Q: What surface of the target does this binder cover? The target is a bacterial DsrE/DsrF-like family protein, and the binder is a 76-residue minibinder.

Target: MKILSIVETAYRATLEEQDDTILWLNHVLKNAGADISLLLCGSAVNYAARGQDATGLAFGARRQVHPPALDKDLDKMIGVGVTVYAVTEDMHDCGLAQDDVIGGLTLLARAEIPALFDRFDQVWHW

Starting binder: QKVIYFDYSDDEDVKEFLKALKENKIDFAKSLSAIMAILAQNKKYSSKYIKLYRELKSKGLSDKEIAEELIKEILN

In silico complex, binder last:
Amino acid sequence: MKILSIVETAYRATLEEQDDTILWLNHVLKNAGADISLLLCGSAVNYAARGQDATGLAFGARRQVHPPALDKDLDKMIGVGVTVYAVTEDMHDCGLAQDDVIGGLTLLARAEIPALFDRFDQVWHW
Amino acid sequence: QKVIYFDYSDDEDVKEFLKALKENKIDFAKSLSAIMAILAQNKKYSSKYIKLYRELKSKGLSDKEIAEELIKEILN
Repeated sequence: MKILSIVETAYRATLEEQDDTILWLNHVLKNAGADISLLLCGSAVNYAARGQDATGLAFGARRQVHPPALDKDLDKMIGVGVTVYAVTEDMHDCGLAQDDVIGGLTLLARAEIPALFDRFDQVWHW
Repeated sequence: QKVIYFDYSDDEDVKEFLKALKENKIDFAKSLSAIMAILAQNKKYSSKYIKLYRELKSKGLSDKEIAEELIKEILN
């Protein structure tokens, strides 16, 4: 059973969770035998930004400062066979060029998302 | 296809997550930490099932046995 896990920056009713918890959960589930692919959209595309001086503005709801570990977590997931999609329009909206992000992403136009969903048995939206 | 939206405070979303683990034949022992992380975020489930987890662990149950009991209790 093929699962597409959508990772999108969400403002939860509580701000107690760190965004690395969502990536960690999907990594644990992959290692537990889930056939998971990721879709990074919205401001979650920033998770793939390299840990140089690529920290975003830590103000309000627009962008969070990325700890360097998030890009490393994505690298590890790609290394164990997780396909990680990233929406190109959202990267542009976040000021990310392709050279600003880790290698191994599968870039996706926003218009391609409905066809992407049809390739999976379940879509998990975090 | 089935879309599952994970709102940790929503009881039905927690149940749908556990059903998805079963449907995808995910190893319950290896997923126990993810199960507990999800349960810890839900105010309705957190105190009850954290207590159950500690009781089962103190009795010497394996991670597989603990995960199976938690899933059974939540889905039933």

A: It covers the target's last strand and a neighbouring, largely hydrophobic helix face. The binder's first strand pairs with that strand through backbone hydrogen bonds, while its first two helices pack alongside. All structures and outcomes here are computed predictions, untested by experiment.

Q: Does changing the binder's asparagine 24 to glycine make it a better binder?

A: No, it is predicted to be far worse. Asn24, in the first helix, rests against target Met1 and Ile3 and hydrogen-bonds to Gln122. The variant has no reliable bound arrangement. Glycine removes the side chain and may also loosen the helix.

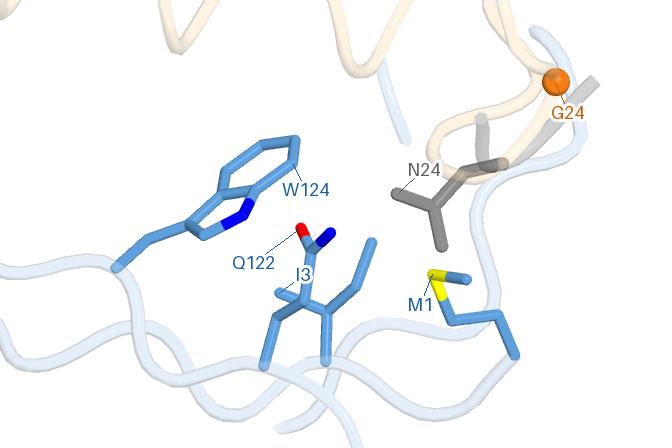
Asparagine 24 (gray) to glycine (orange), overlaid on the earlier pose, with target Met1, Ile3, Gln122 and Trp124 in blue. Dashes in these pictures mark polar contacts in a single prediction; a bond that most other predictions lack is treated as absent in the text.

Q: Is aspartate 27 to tyrosine, with glutamine 41 to tyrosine, an upgrade?

A: No, a large predicted downgrade. The binder's loop residue Asp27 touches target Ala32 and shares a backbone hydrogen bond with it, while Gln41, in the second helix, has no consistent partner. The variant cannot be placed confidently, and either ring could be responsible.

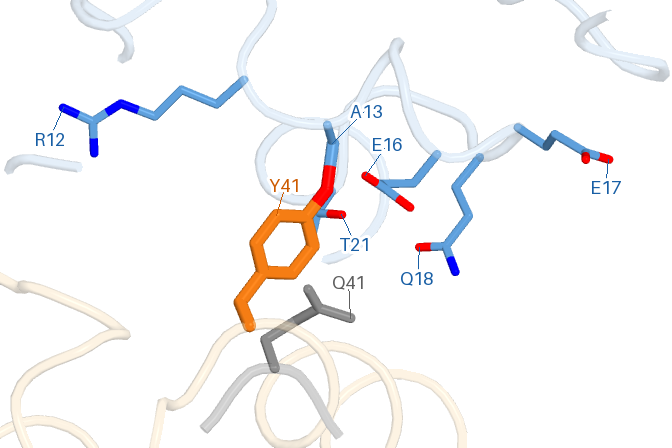
Glutamine 41 to tyrosine, with target Glu17, Gln18 and Thr21.

Q: Claim: lysine 2 to arginine, serine 31 to alanine and glutamine 41 to arginine together beat the running best. Agree or disagree?

A: Agree, the variant is predicted to bind better and becomes the running best. Arg2 keeps the backbone pairing with target Asp121 and Val123, and position 31 still only grazes the target helix. Arg41 gains packing and a hydrogen bond with target Thr21. Elsewhere, binder Leu21 meets target Leu29, while binder Ala20 and Asn24 lose contacts. Arginine's reach at 41 may help, but its effect is not isolated.

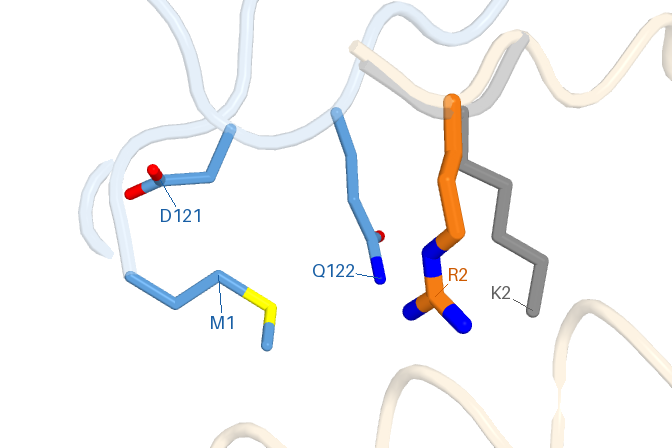
Lysine 2 to arginine, with target Met1, Asp121 and Gln122.

Q: Do phenylalanine 17 to tyrosine and serine 33 to glutamine improve binding?

A: No, predicted binding is much worse, with no dependable pose. Binder Phe17 sits against target Leu29, Trp124 and Trp126, and Ser33 against target Trp24. A hydroxyl may be unwelcome in that greasy cluster, or glutamine may be too long.

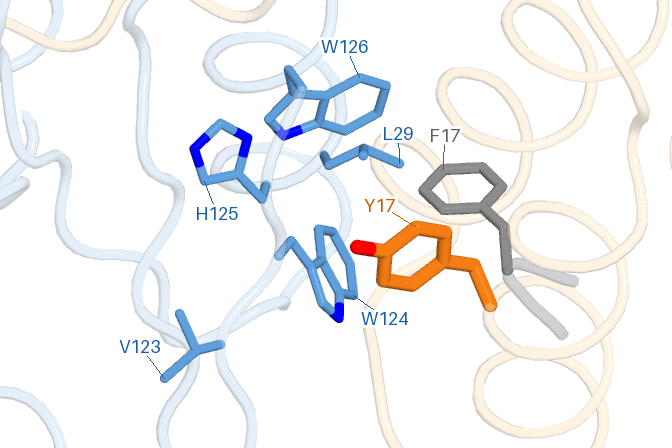
Phenylalanine 17 to tyrosine, overlaid on the earlier pose, with target Leu29, Trp124 and Trp126.

Q: Are arginine 2 to threonine, aspartate 27 to lysine and alanine 31 to valine an upgrade?

A: No, a steep computed downgrade. Arg2 and Asp27 bond to the target through their backbones, and Ala31 skims its helix. Threonine and lysine could in principle keep those bonds, but the variant's placement is uncertain, leaving the cause unclear.

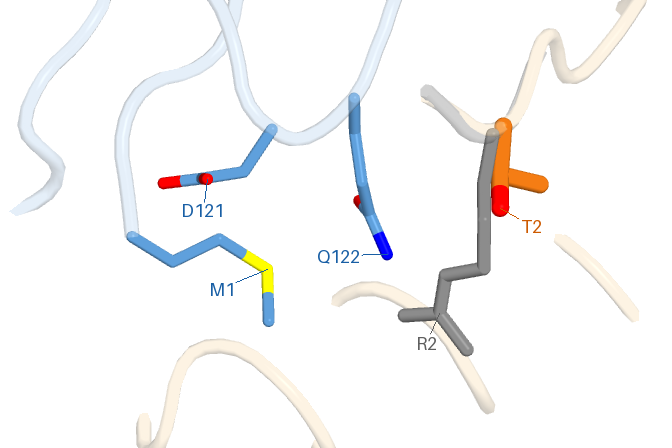
Arginine 2 to threonine, with target Met1, Asp121 and Gln122.

Q: Claim: isoleucine 4 to tryptophan with alanine 34 to tyrosine beats the running best. Agree?

A: Disagree; it is modelled as far worse. Binder Ile4 lies against target Trp124, and Ala34 against target Val28 and Leu29. No convincing complex emerges, plausibly because large rings crowd places where smaller side chains already touch.

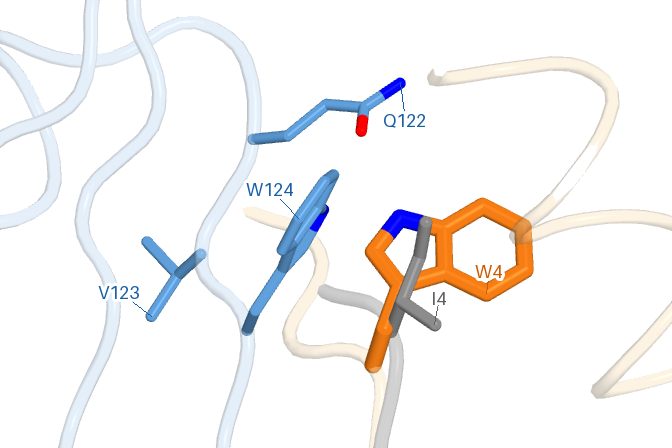
Isoleucine 4 to tryptophan, with target Gln122, Val123 and Trp124.

Q: Do tyrosine 5 to phenylalanine and lysine 30 to glutamate make a better binder?

A: No, a worse one in the prediction. Position 5 still contacts target His125, position 30 still contacts target Ala32, and binder Asn24 even regains target Ile3. The lost hydroxyl or reversed charge may matter, but the contacts do not explain the decline.

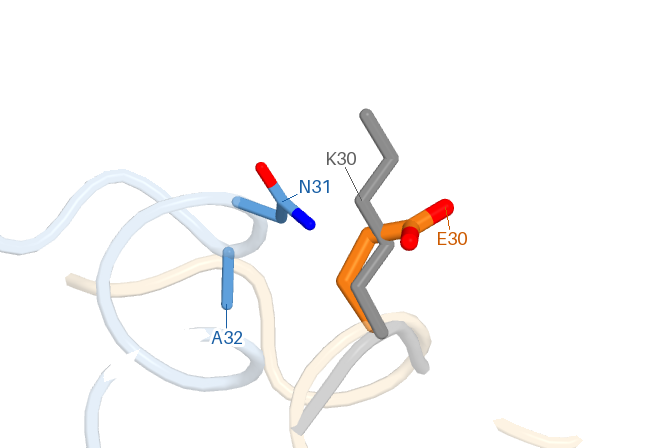
Lysine 30 to glutamate, with target Asn31 and Ala32.

Q: Is arginine 2 to alanine, with alanine 31 to leucine, an upgrade?

A: No, a large predicted downgrade, with no settled binding position. Binder Arg2 pairs with the backbone of target Asp121 and Val123, while Ala31 brushes target Val28, Leu29 and Ala32. Leucine may crowd that helix, or alanine may weaken the binder's strand. Both variants that enlarge position 31 also replace Arg2, so the effects cannot be separated.

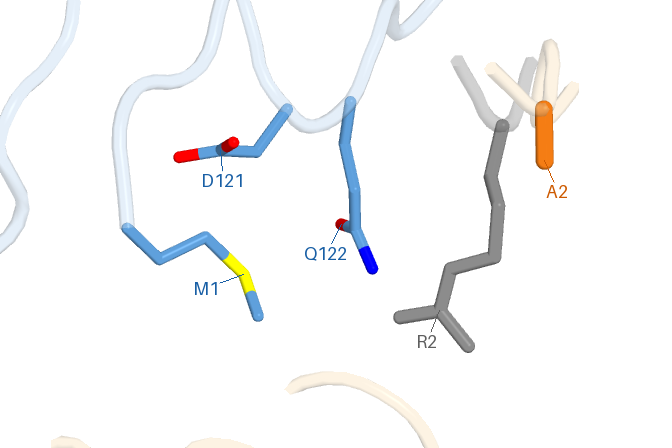
Arginine 2 to alanine, with target Met1, Asp121 and Gln122.

Q: Claim: isoleucine 4 to leucine, with tyrosine 5 to histidine, improves on the running best. Agree or disagree?

A: Agree, it is predicted to bind better, and both are carried forward. Leu4 preserves the strand pairing and the contact with target Trp124. His5 stays against target His125 and adds a hydrogen bond to it. Binder Ala20 and Asn24 recover target Trp124 and Ile3 respectively, though Ala34 loses target Leu29. The new bond may reinforce the paired strands, but either substitution could contribute.

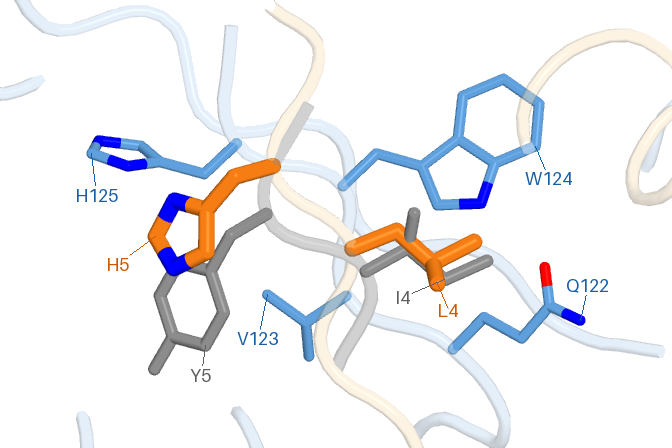
Isoleucine 4 to leucine and tyrosine 5 to histidine, with target Val123, Trp124 and His125.

Q: Does isoleucine 38 to valine make a better binder?

A: Yes, computed binding is better, and valine stays. This second-helix position touches target Leu25 with either side chain, and binder Ala34 regains target Leu29. Trimming a carbon perhaps lets the helix settle more comfortably.

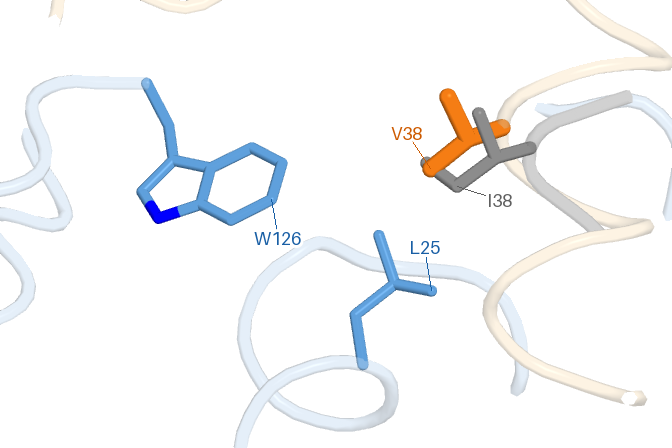
Isoleucine 38 to valine, with target Leu25 and Trp126.

Q: Are phenylalanine 6 to tyrosine, isoleucine 26 to phenylalanine and arginine 41 to phenylalanine an upgrade?

A: No, a major downgrade is expected. Tyr6 keeps its predecessor's contacts, including target Trp124 and Trp126. Position 26 keeps target Ala34 but trades Ala32 for Leu29 and Trp124. Phe41 leans on target Thr21, which Arg41 by now only brushes. Binder Ala20, Glu23 and Asn24 all lose contacts, suggesting that added bulk displaces the first helix.

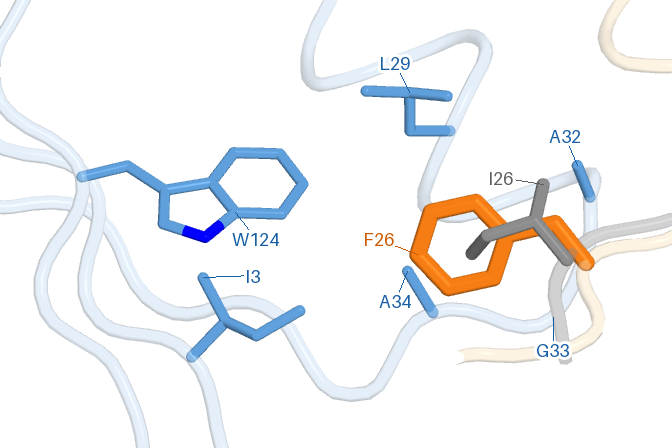
Isoleucine 26 to phenylalanine, with target Leu29, Ala32, Ala34 and Trp124.

Q: Claim: aspartate 27 to threonine beats the running best. Agree?

A: Disagree; it is predicted to bind worse. The backbone hydrogen bond to target Ala32 disappears, leaving a glancing contact, and binder Ala34 loses target Leu29. A side chain can shape its own backbone, so aspartate may hold this loop in a bonding geometry.

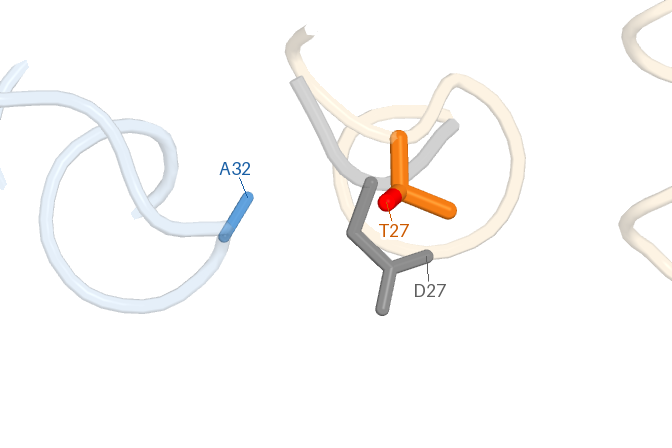
Aspartate 27 to threonine, with target Ala32.

Q: Does valine 3 to lysine improve binding?

A: No, modelled binding is worse. Val3 nestles against target Val123, which lysine scarcely touches. Binder Gln1 gains a hydrogen bond to the backbone of target Phe117, but that apparently does not offset losing a strand-friendly hydrophobic residue.

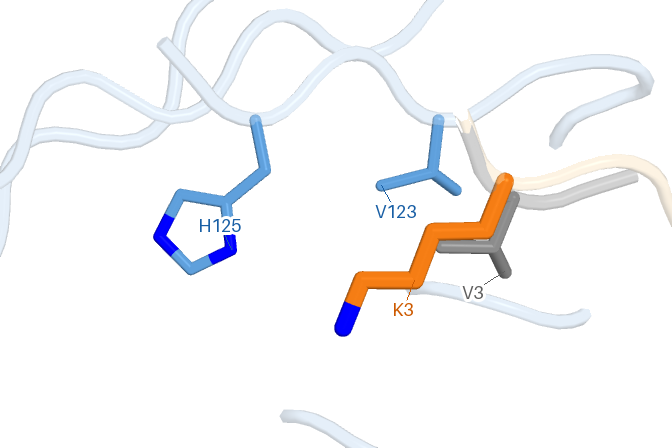
Valine 3 to lysine, with target Val123 and His125.

Q: Are valine 3 to isoleucine, leucine 21 to arginine and alanine 37 to isoleucine an upgrade?

A: No, a sharp predicted downgrade, without a trustworthy pose. The original residues contact target Val123, Leu29 and Trp24 respectively. A charge in hydrophobic surroundings at 21 or crowding at 37 could explain it, though neither is tested alone.

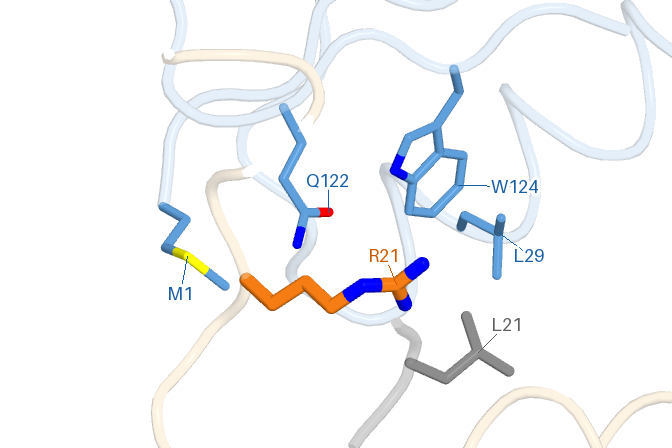
Leucine 21 to arginine, overlaid on the earlier pose, with target Met1, Leu29 and Trp124.

Q: Claim: glutamine 1 to serine, with tyrosine 8 to phenylalanine, gives a better binder. Agree or disagree?

A: Agree, computed binding is better, and both join the running best. Gln1 lies against target Phe117 and Asp121, whereas Ser1 hydrogen-bonds to the Phe117 backbone. Tyr8, in a loop, touches target Ile22, Leu25 and Trp126, while Phe8 retains only Trp126. Binder Ala34 also loses target Leu29. The hydrogen bond or a less polar ring may outweigh the lost packing.

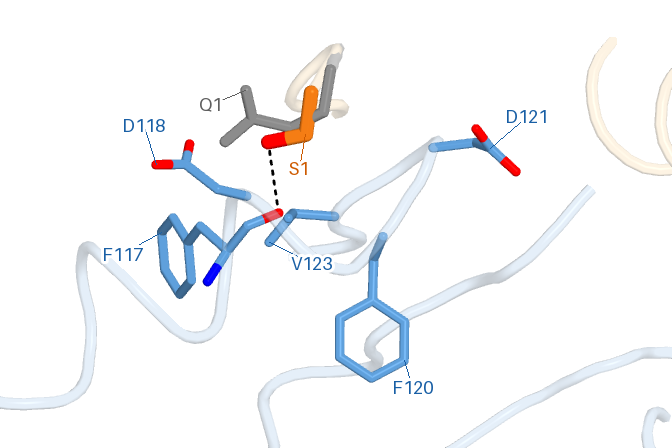
Glutamine 1 to serine, with target Phe117, Phe120 and Asp121.

Q: Do leucine 4 to histidine, glutamate 23 to tryptophan and arginine 41 to asparagine make a better binder?

A: No, it is predicted to bind far worse. His4 keeps leucine's contacts but puts a polar ring against target Trp124. Position 23 swaps its hydrogen bond to target Gln122 for packing against Met1 and Gln122. Arg41 now has a salt bridge with target Asp20, which Asn41 exchanges for contact with target Thr14 and Leu15. Binder Arg2 also loses its backbone bond to target Asp121. Extra packing, including from binder Val3 and Phe17, seems a poor replacement for these polar links.

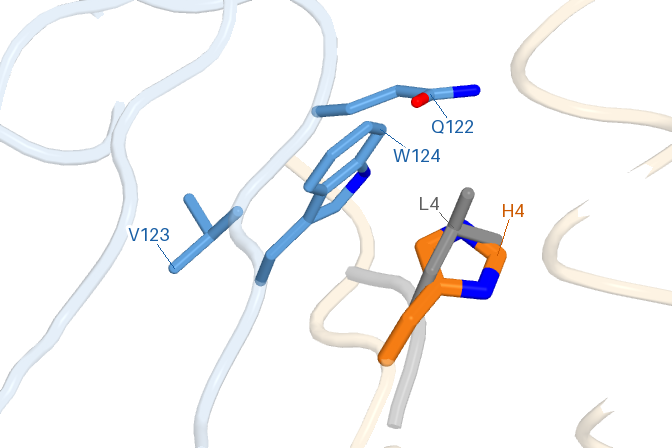
Leucine 4 to histidine, with target Gln122, Val123 and Trp124.

Q: Are valine 3 to threonine, alanine 20 to glycine and glutamate 23 to lysine an upgrade?

A: No, a large downgrade as modelled. Thr3 packs against target Val123, which Val3 now only grazes. However, Gly20 loses target Trp124, and Lys23 touches target Met1 instead of bonding to Gln122. Binder Leu21 and Asn24 also shed contacts, suggesting that the first helix loosens its hold.

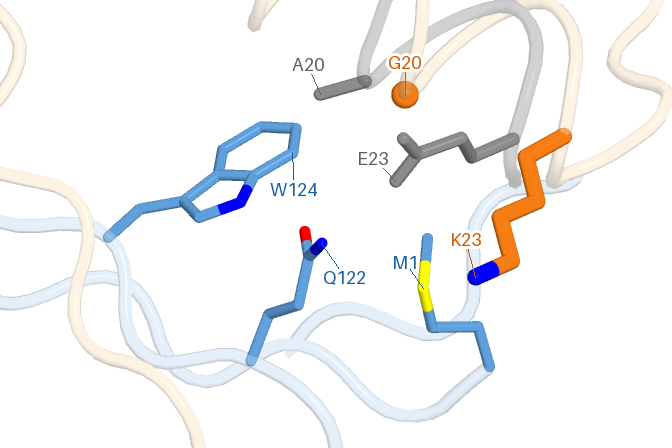
Glutamate 23 to lysine and alanine 20 to glycine, with target Met1, Gln122 and Trp124.

Q: Which design is best overall?

A: The one carrying Ser1, Arg2, Leu4, His5, Phe8, Ala31, Val38 and Arg41. It is predicted to bind far better than the start, with a confidently modelled interface.

Its sequence: SRVLHFDFSDDEDVKEFLKALKENKIDFAKALSAIMAVLARNKKYSSKYIKLYRELKSKGLSDKEIAEELIKEILN

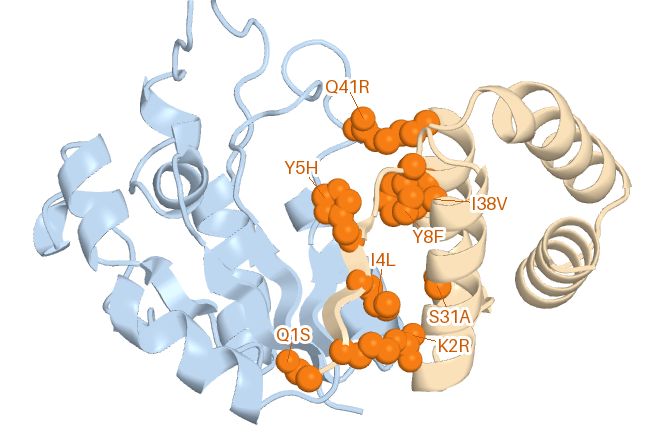
The final complex, with the target pale blue, the binder pale orange and the substituted side chains as orange spheres.

Q: What does this target want from a binder?

A: The predictions favor backbone pairing between binder positions 2, 4 and 6 and target Asp121, Val123 and His125, supported by hydrogen-bonding side chains at 1 and 5. They favor nonpolar cover for target Trp124, Trp126 and Leu29, supplied by binder Leu4, Phe6, Phe8, Phe17, Ala20 and Leu21.

Facing the target helix, they favor small residues at binder positions 33, 34 and 37, valine over isoleucine at 38, and the Ile26 and Asp27 loop against target Ala32. Polar partners complete the interface: binder Glu23 and Asn24 for target Gln122, and Arg41 for target Asp20.

Single substitutions argue against glycine at 24, threonine at 27 and lysine at 3. Adding bulk at close contacts or polarity in the hydrophobic patch also looks unfavorable, though that evidence comes from combined substitutions.